The target was a DUF4177 domain-containing protein from Ruminococcus, represented by this sequence: MKYRYLRFVKGLGGIYYYKNDGVKKAPREAINEMAAQGYRYVGNVPVKTGYYGSLTEYDMIFEKIAD

The starting design was a 94-residue helical minibinder: SLKEIRLKRKIKIAMKKAEKLVNILKKMSSSSAKILLRKVYDFMDYLDRVYRDGDVDDDELDDYLNSIESLKNDPDLRPLVEELQRIVRMFIGQ

The predicted pose of the binder on its target:
Amino acid sequence: MKYRYLRFVKGLGGIYYYKNDGVKKAPREAINEMAAQGYRYVGNVPVKTGYYGSLTEYDMIFEKIAD
Amino acid sequence: SLKEIRLKRKIKIAMKKAEKLVNILKKMSSSSAKILLRKVYDFMDYLDRVYRDGDVDDDELDDYLNSIESLKNDPDLRPLVEELQRIVRMFIGQ
């Protein structure tokens, strides 16, 4: 398997984050950290919408860079 | 766990109270009422997620309480804002 998915959720203040080991990570932080692990950012997939149709959760998709 | 069951019960209660606020706010036309309605929907979305993962963040709740404080300047909204703040405070310290 060559893909990884990070689940981002919309915080109560409207900012999306991924939670890793109790620490909230912004999208740009996740991209840079995954790149350091040999993964390239591919795109996002919407997962869930809220009461007024706004996006509340999405998956950020990463692809392992071949050795 | 008993802690999870209690949290889910709180969410059910809070959701019902939030729905009543939505019904009231939908009938109002002021820009402040529309802002408050959006804030109630934001909280309902948050509760939906907390129902699934149990992850409550006190700092987010505190920031949220502060973000609606100025809406109390509208006397038509003040009791609704106060009710929303009471509902949100049910989750602080979980």
């Amino acid at each position: 398997m060559k893909y990884r998915y990070l689940r981002f959720v919309k915080g109560l203040g409207g900012i999306y984050y991924y939670k890793n080991d109790g620490v909230k990570k912004a999208p740009r932080e996740a991209i840079n950290e995954m790149a350091a692990q040999g993964y390239r950012y591919v795109g996002n997939v919407p997962v869930k919408t809220g009461y007024y149709g706004s996006l509340t959760e999405y998956d950020m998709i990463f692809e392992k860079i071949a050795d | 766990s008993l802690k999870e069951i209690r949290l889910k019960r709180k969410i059910k209660i809070a959701m019902k109270k939030a729905e009543k606020l939505v019904n009231i706010l939908k009938k109002m036309s002021s820009s402040s009422a529309k802002i408050l309605l959006r804030k109630v929907y934001d909280f309902m979305d948050y509760l939906d997620r907390v129902y699934r993962d149990g992850d409550v963040d006190d700092d987010e709740l505190d920031d949220y309480l502060n973000s609606i404080e100025s809406l109390k300047n509208d006397p038509d909204l003040r009791p609704l804002v106060e009710e929303l703040q009471r509902i949100v405070r049910m989750f602080i310290g979980q």

The site included two target loops, one bearing Leu12 and Gly13, the other Gly50, Tyr51 and Tyr52. Strands supplied Val9, Tyr17, Thr56, Glu57 and several lysines. All structures and binding outcomes described here came from computation rather than measurement. Each round made replacements in the parent sequence, the best design up to that point, and was judged against it.

## Round 1: position 64

Tyr64Leu left predicted binding unchanged and was not kept. In the binder's third helix, leucine lay against target Leu12 as tyrosine had, suggesting that this hydrophobic contact did not require an aromatic ring.

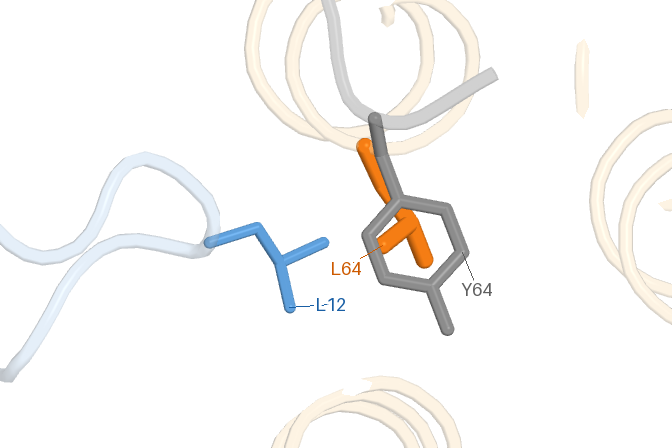
Tyr64Leu beside target Leu12, with the old side chain in gray, the new in orange and the target in blue. Dashes in these pictures mark polar contacts in a single prediction; the discussion ignores those that don't recur across predictions.

## Round 2: positions 45 and 49

Asp45His + Arg49Ile lowered predicted affinity. In the binder's second helix, histidine exchanged aspartate's hydrogen bond to the target's Tyr51 backbone for one to the Lys10 backbone. Isoleucine still touched target Val9 but could not reproduce arginine's hydrogen bond to Tyr17. Either change could have been responsible.

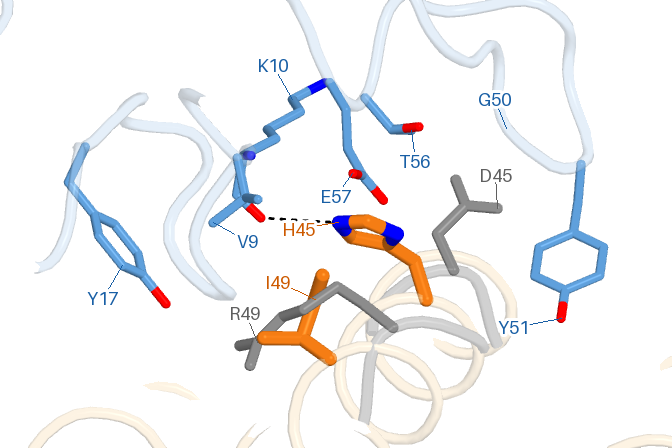
Asp45His + Arg49Ile near target Val9, Lys10, Tyr17 and Tyr51.

## Round 3: positions 49 and 52

With Arg49Asn + Arg52Gln, predicted binding was reduced. Asparagine retained contact with target Val9 but lost the bond to Tyr17. Glutamine made no lasting contact, giving up a salt bridge to target Glu57. Removing a positive charge beside target Lys48 apparently did not compensate.

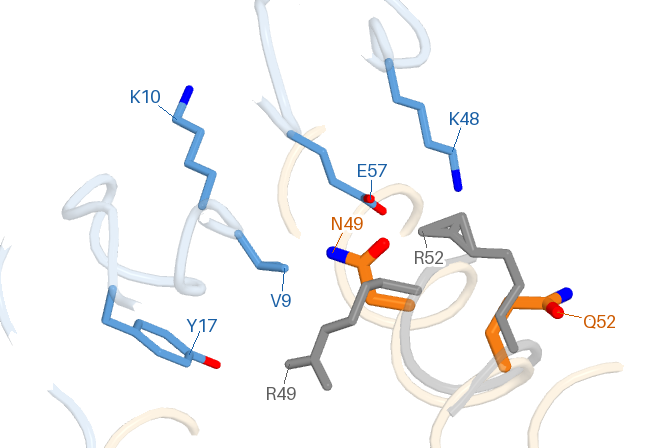
Arg49Asn + Arg52Gln with target Val9, Tyr17, Lys48 and Glu57.

## Round 4: positions 43 and 45

Phe43Tyr + Asp45Leu gave much lower predicted affinity. Tyrosine only grazed target Leu12, where phenylalanine had packed. Leucine rested on target Gly50 and Tyr51 but lost the Thr56 contact and the bond to the Tyr51 backbone. Leaving that backbone without a polar partner may have been costly, although neither replacement was tested alone.

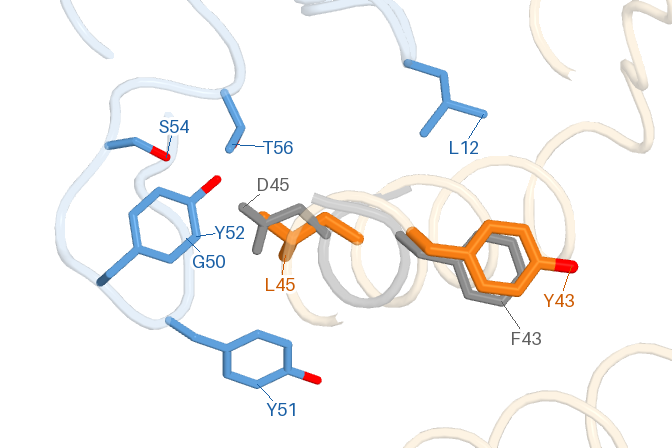
Phe43Tyr + Asp45Leu near target Leu12, Gly50, Tyr51 and Thr56.

## Round 5: positions 45 and 46

Asp45Asn + Tyr46Arg reduced predicted binding. Asparagine preserved the bond to the target's Tyr51 backbone, and arginine, like tyrosine, met target Leu12, though binder Phe43 lost that contact. The added net positive charge may have suited this lysine-rich site poorly.

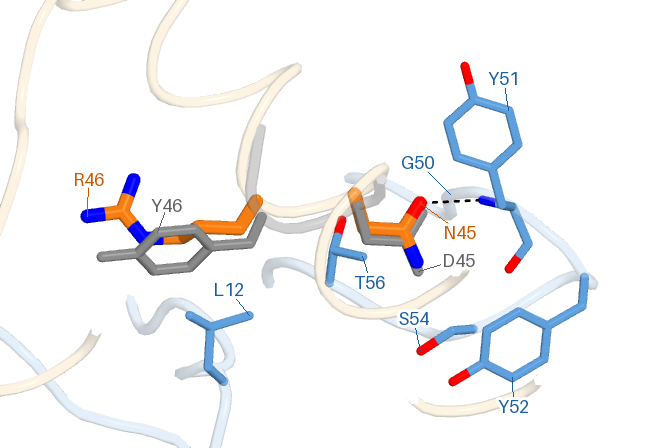
Asp45Asn + Tyr46Arg with target Leu12, Gly50, Tyr51 and Thr56.

## Round 6: positions 46 and 61

After Tyr46Asp + Leu61Trp, predicted affinity was far lower. Both new residues touched target Leu12, and aspartate added a salt bridge to Lys10. However, the binder shifted, separating its Tyr41 from target Tyr51 and breaking the hydrogen bond between its Asp42 and target Tyr52. The new contacts seemingly could not offset this disruption.

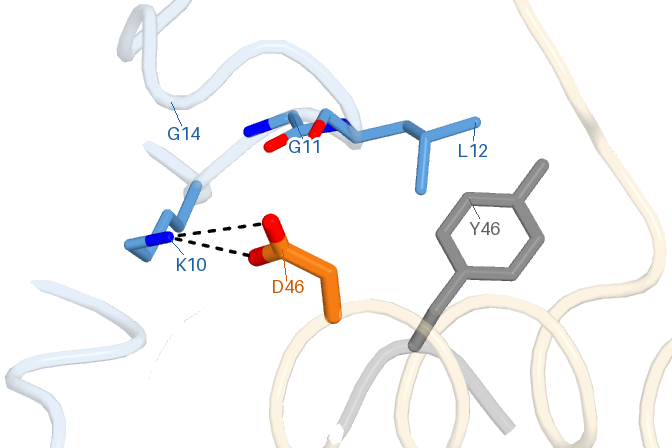
Tyr46Asp beside target Lys10, Gly11, Leu12 and Gly14.

## Round 7: position 48

Asp48Arg made no appreciable difference to predicted binding. Arginine kept the contact with target Tyr51 and added a hydrogen bond to the Thr49 backbone. Contacts elsewhere were both gained and lost, and the extra bond brought no net benefit.

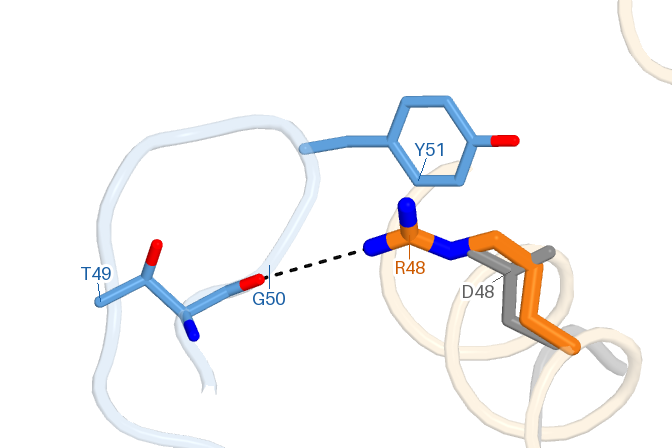
Asp48Arg next to target Thr49, Gly50 and Tyr51.

## Round 8: position 32

For Ser32Pro, predicted affinity was about the same. Neither residue consistently engaged the target. Proline often disrupts helices, but appeared tolerable at this point in the binder's second helix.

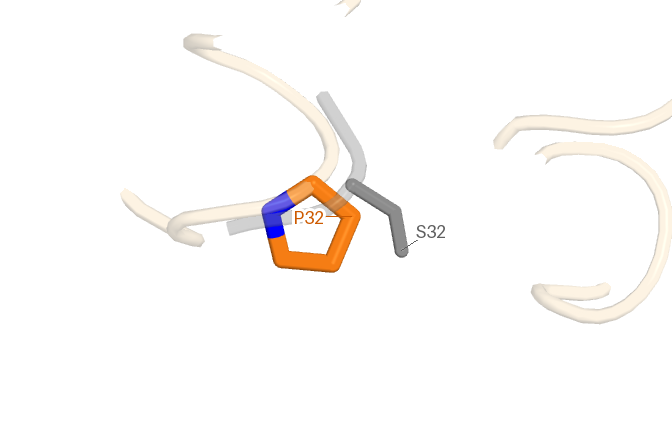
Ser32Pro, with no target residue near enough to draw.

## Round 9: position 15

Met15Ile left predicted binding essentially as it was. From the binder's first helix, both side chains merely brushed target Tyr51, probably too lightly for their shapes to matter.

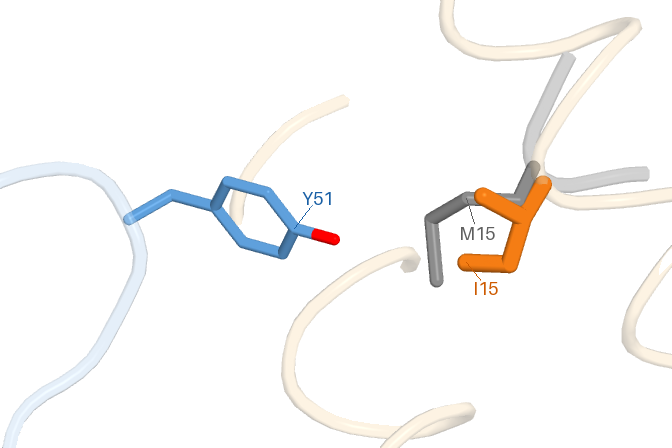
Met15Ile near target Tyr51.

## Round 10: positions 24 and 38

Ile24Glu + Arg38His matched the parent sequence in predicted affinity. Position 24, in the first helix, had no persistent target contact before or after. Histidine took over arginine's packing against target Tyr52, which suggested some latitude at binder position 38.

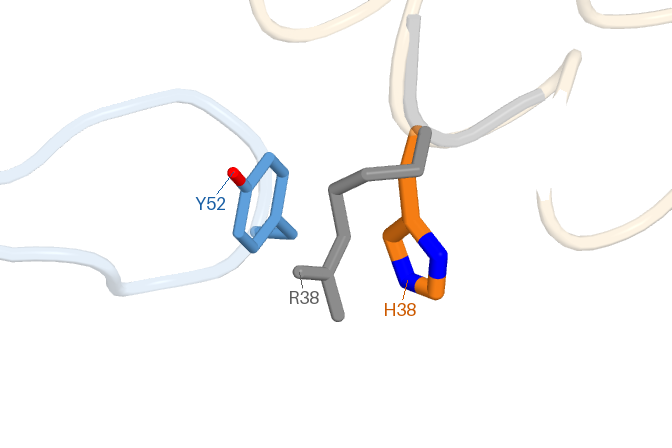
Arg38His beside target Tyr52.

## Round 11: position 48

With Asp48Ser, predicted binding was unchanged. The smaller serine gave up most of aspartate's contact with target Tyr51. Since negative, positive and neutral residues had fared alike, this position probably contributed little.

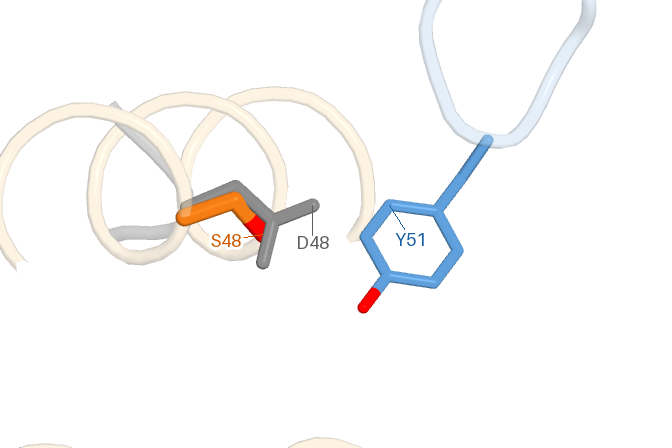
Asp48Ser alongside target Tyr51.

## Round 12: position 60

Glu60Tyr sharply reduced predicted binding. From the third helix, glutamate had lain against target Gly11 and Leu12, hydrogen-bonded to the Leu12 backbone and formed a salt bridge with Lys24. The variant could not be placed reliably on the target, so its contacts were unknown. A bulky, neutral ring presumably could not do the carboxylate's work.

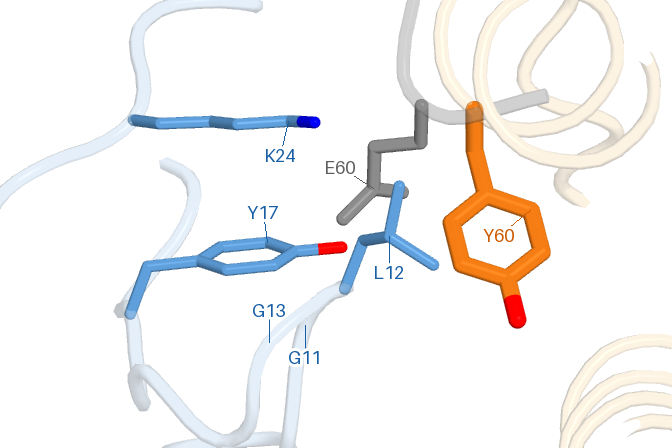
Glu60Tyr with target Gly11, Leu12, Tyr17 and Lys24.

## Round 13: positions 41 and 61

Predicted affinity for Tyr41Glu + Leu61Met was lower. Binder Tyr41 had spanned target Tyr51 and Tyr52, whereas glutamate reached only Tyr52, and binder Asp42 lost its hydrogen bond to that residue. Methionine, like leucine, scarcely met target Leu12. Loss of the aromatic ring was therefore the likelier cause, though it was not isolated.

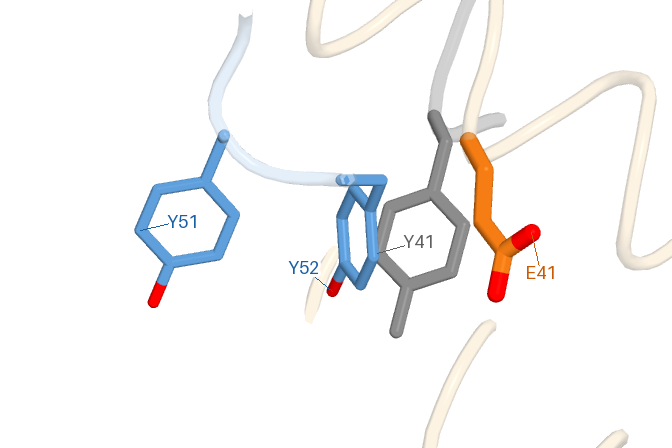
Tyr41Glu beside target Tyr51 and Tyr52.

## Round 14: positions 41 and 64

Tyr41Trp + Tyr64Ile improved predicted binding, and this variant replaced the starting design as the parent sequence. Tryptophan still spanned target Tyr51 and Tyr52, and isoleucine maintained contact with Leu12. Binder Asp42 and Asp45 gained packing against the tyrosine pair, and binder Asp57 gained a salt bridge to target Lys19, while binder Arg49 lost its bond to target Tyr17. The broader indole ring may have fitted the tyrosines better, but the gain could be assigned only to the two replacements together.

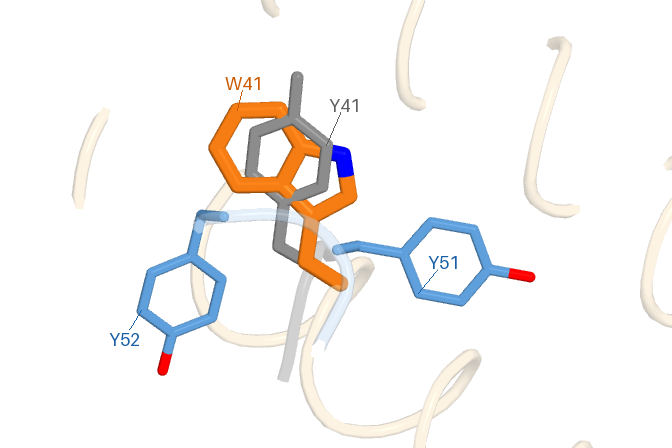
Tyr41Trp beside target Tyr51 and Tyr52.

## Round 15: position 64

Ile64Val lowered predicted affinity relative to the new parent sequence. Valine still touched target Leu12, and some earlier contacts returned elsewhere, so the contact pattern did not explain the decline. Smaller than isoleucine, leucine or tyrosine, valine may have buried less hydrophobic surface.

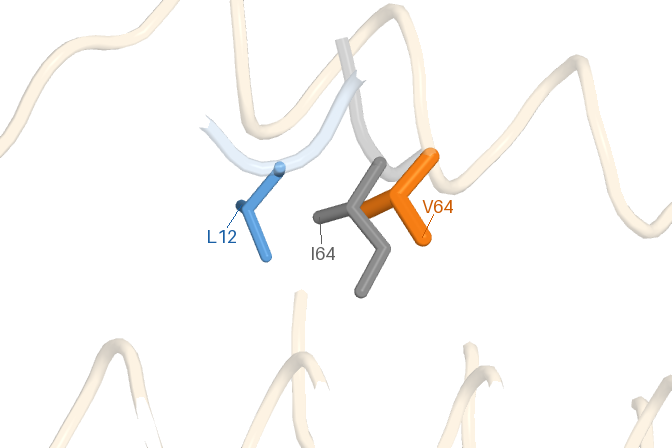
Ile64Val next to target Leu12.

## Round 16: position 43

Following Phe43Ile, predicted binding was reduced. Both residues made only marginal contact with target Leu12, but binder Asp45 lost its packing against target Tyr51. The effect may have been indirect, with the β-branched isoleucine altering how the second helix sat.

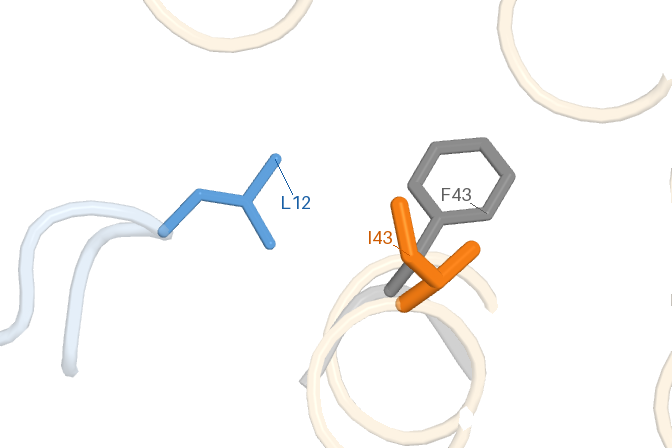
Phe43Ile near target Leu12.

## Round 17: position 63

Asp63Thr gave higher predicted affinity and was carried into the parent sequence. In the third helix, aspartate had rested against target Gly13, whereas threonine only skimmed Leu12 and Gly13. Binder Arg49 gained a hydrogen bond to the target's Lys10 backbone, and binder Glu60 lost one to target Tyr17. These exchanges offered no clear explanation, though removing a charge beside a nonpolar loop may have helped.

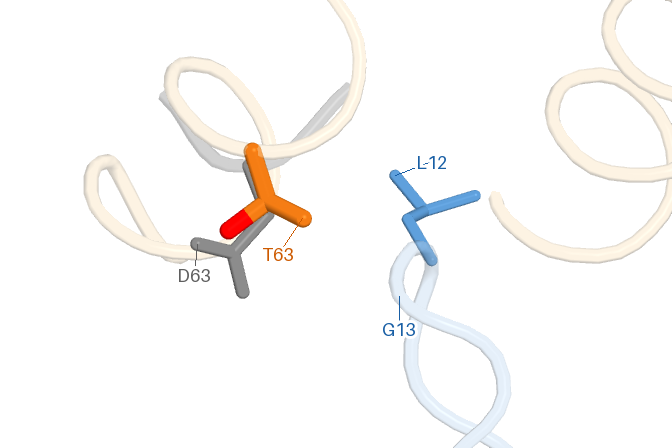
Asp63Thr with target Leu12 and Gly13.

## Round 18: positions 39 and 49

Lys39Phe + Arg49Tyr reduced predicted binding. Phenylalanine lost lysine's faint contact with target Leu12. Tyrosine stayed against target Val9 but lacked arginine's bond to the Lys10 backbone. Arginine's long, flexible hydrogen-bonding side chain may have suited this position, although it was never replaced alone.

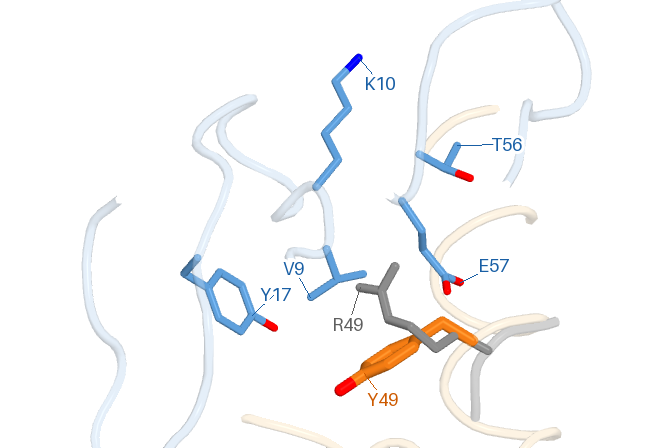
Arg49Tyr near target Val9, Lys10 and Tyr17.

## The resulting design and the target's preferences

The best design overall carried Tyr41Trp + Asp63Thr + Tyr64Ile: SLKEIRLKRKIKIAMKKAEKLVNILKKMSSSSAKILLRKVWDFMDYLDRVYRDGDVDDDELDTILNSIESLKNDPDLRPLVEELQRIVRMFIGQ

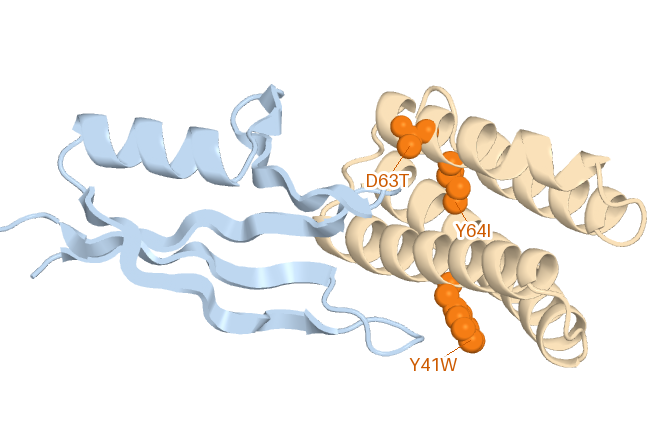
The final complex, with the target in pale blue, the binder in pale orange and side chains differing from the start as orange spheres.

The predictions favored a binder that engaged both target loops. At target Tyr51 and Tyr52, they favored a large aromatic residue at binder position 41, supported by hydrogen bonds from binder Asp42 and Asp45. Around target Leu12, the preferred binder combination was Phe43, Tyr46, a neutral threonine at 63 and a hydrophobic residue larger than valine at 64.

Polar contacts completed the modelled interface. Binder Glu60, whose replacement alone caused a large predicted loss, linked the target's Leu12 backbone and Lys24. Binder Asp55 and Asp57, which were never varied, paired with target lysines, while binder Arg49 and Arg52 reached the target's Lys10 backbone and Glu57, respectively. Binder positions 15, 24, 32, 38 and 48 tolerated the replacements tried.

The predictions argued against tyrosine at 60, isoleucine at 43 and valine at 64. Less certainly, because the evidence came from paired replacements, they also disfavored charged residues at 41 or 46 and the loss of binder Asp45, Arg49 or Arg52.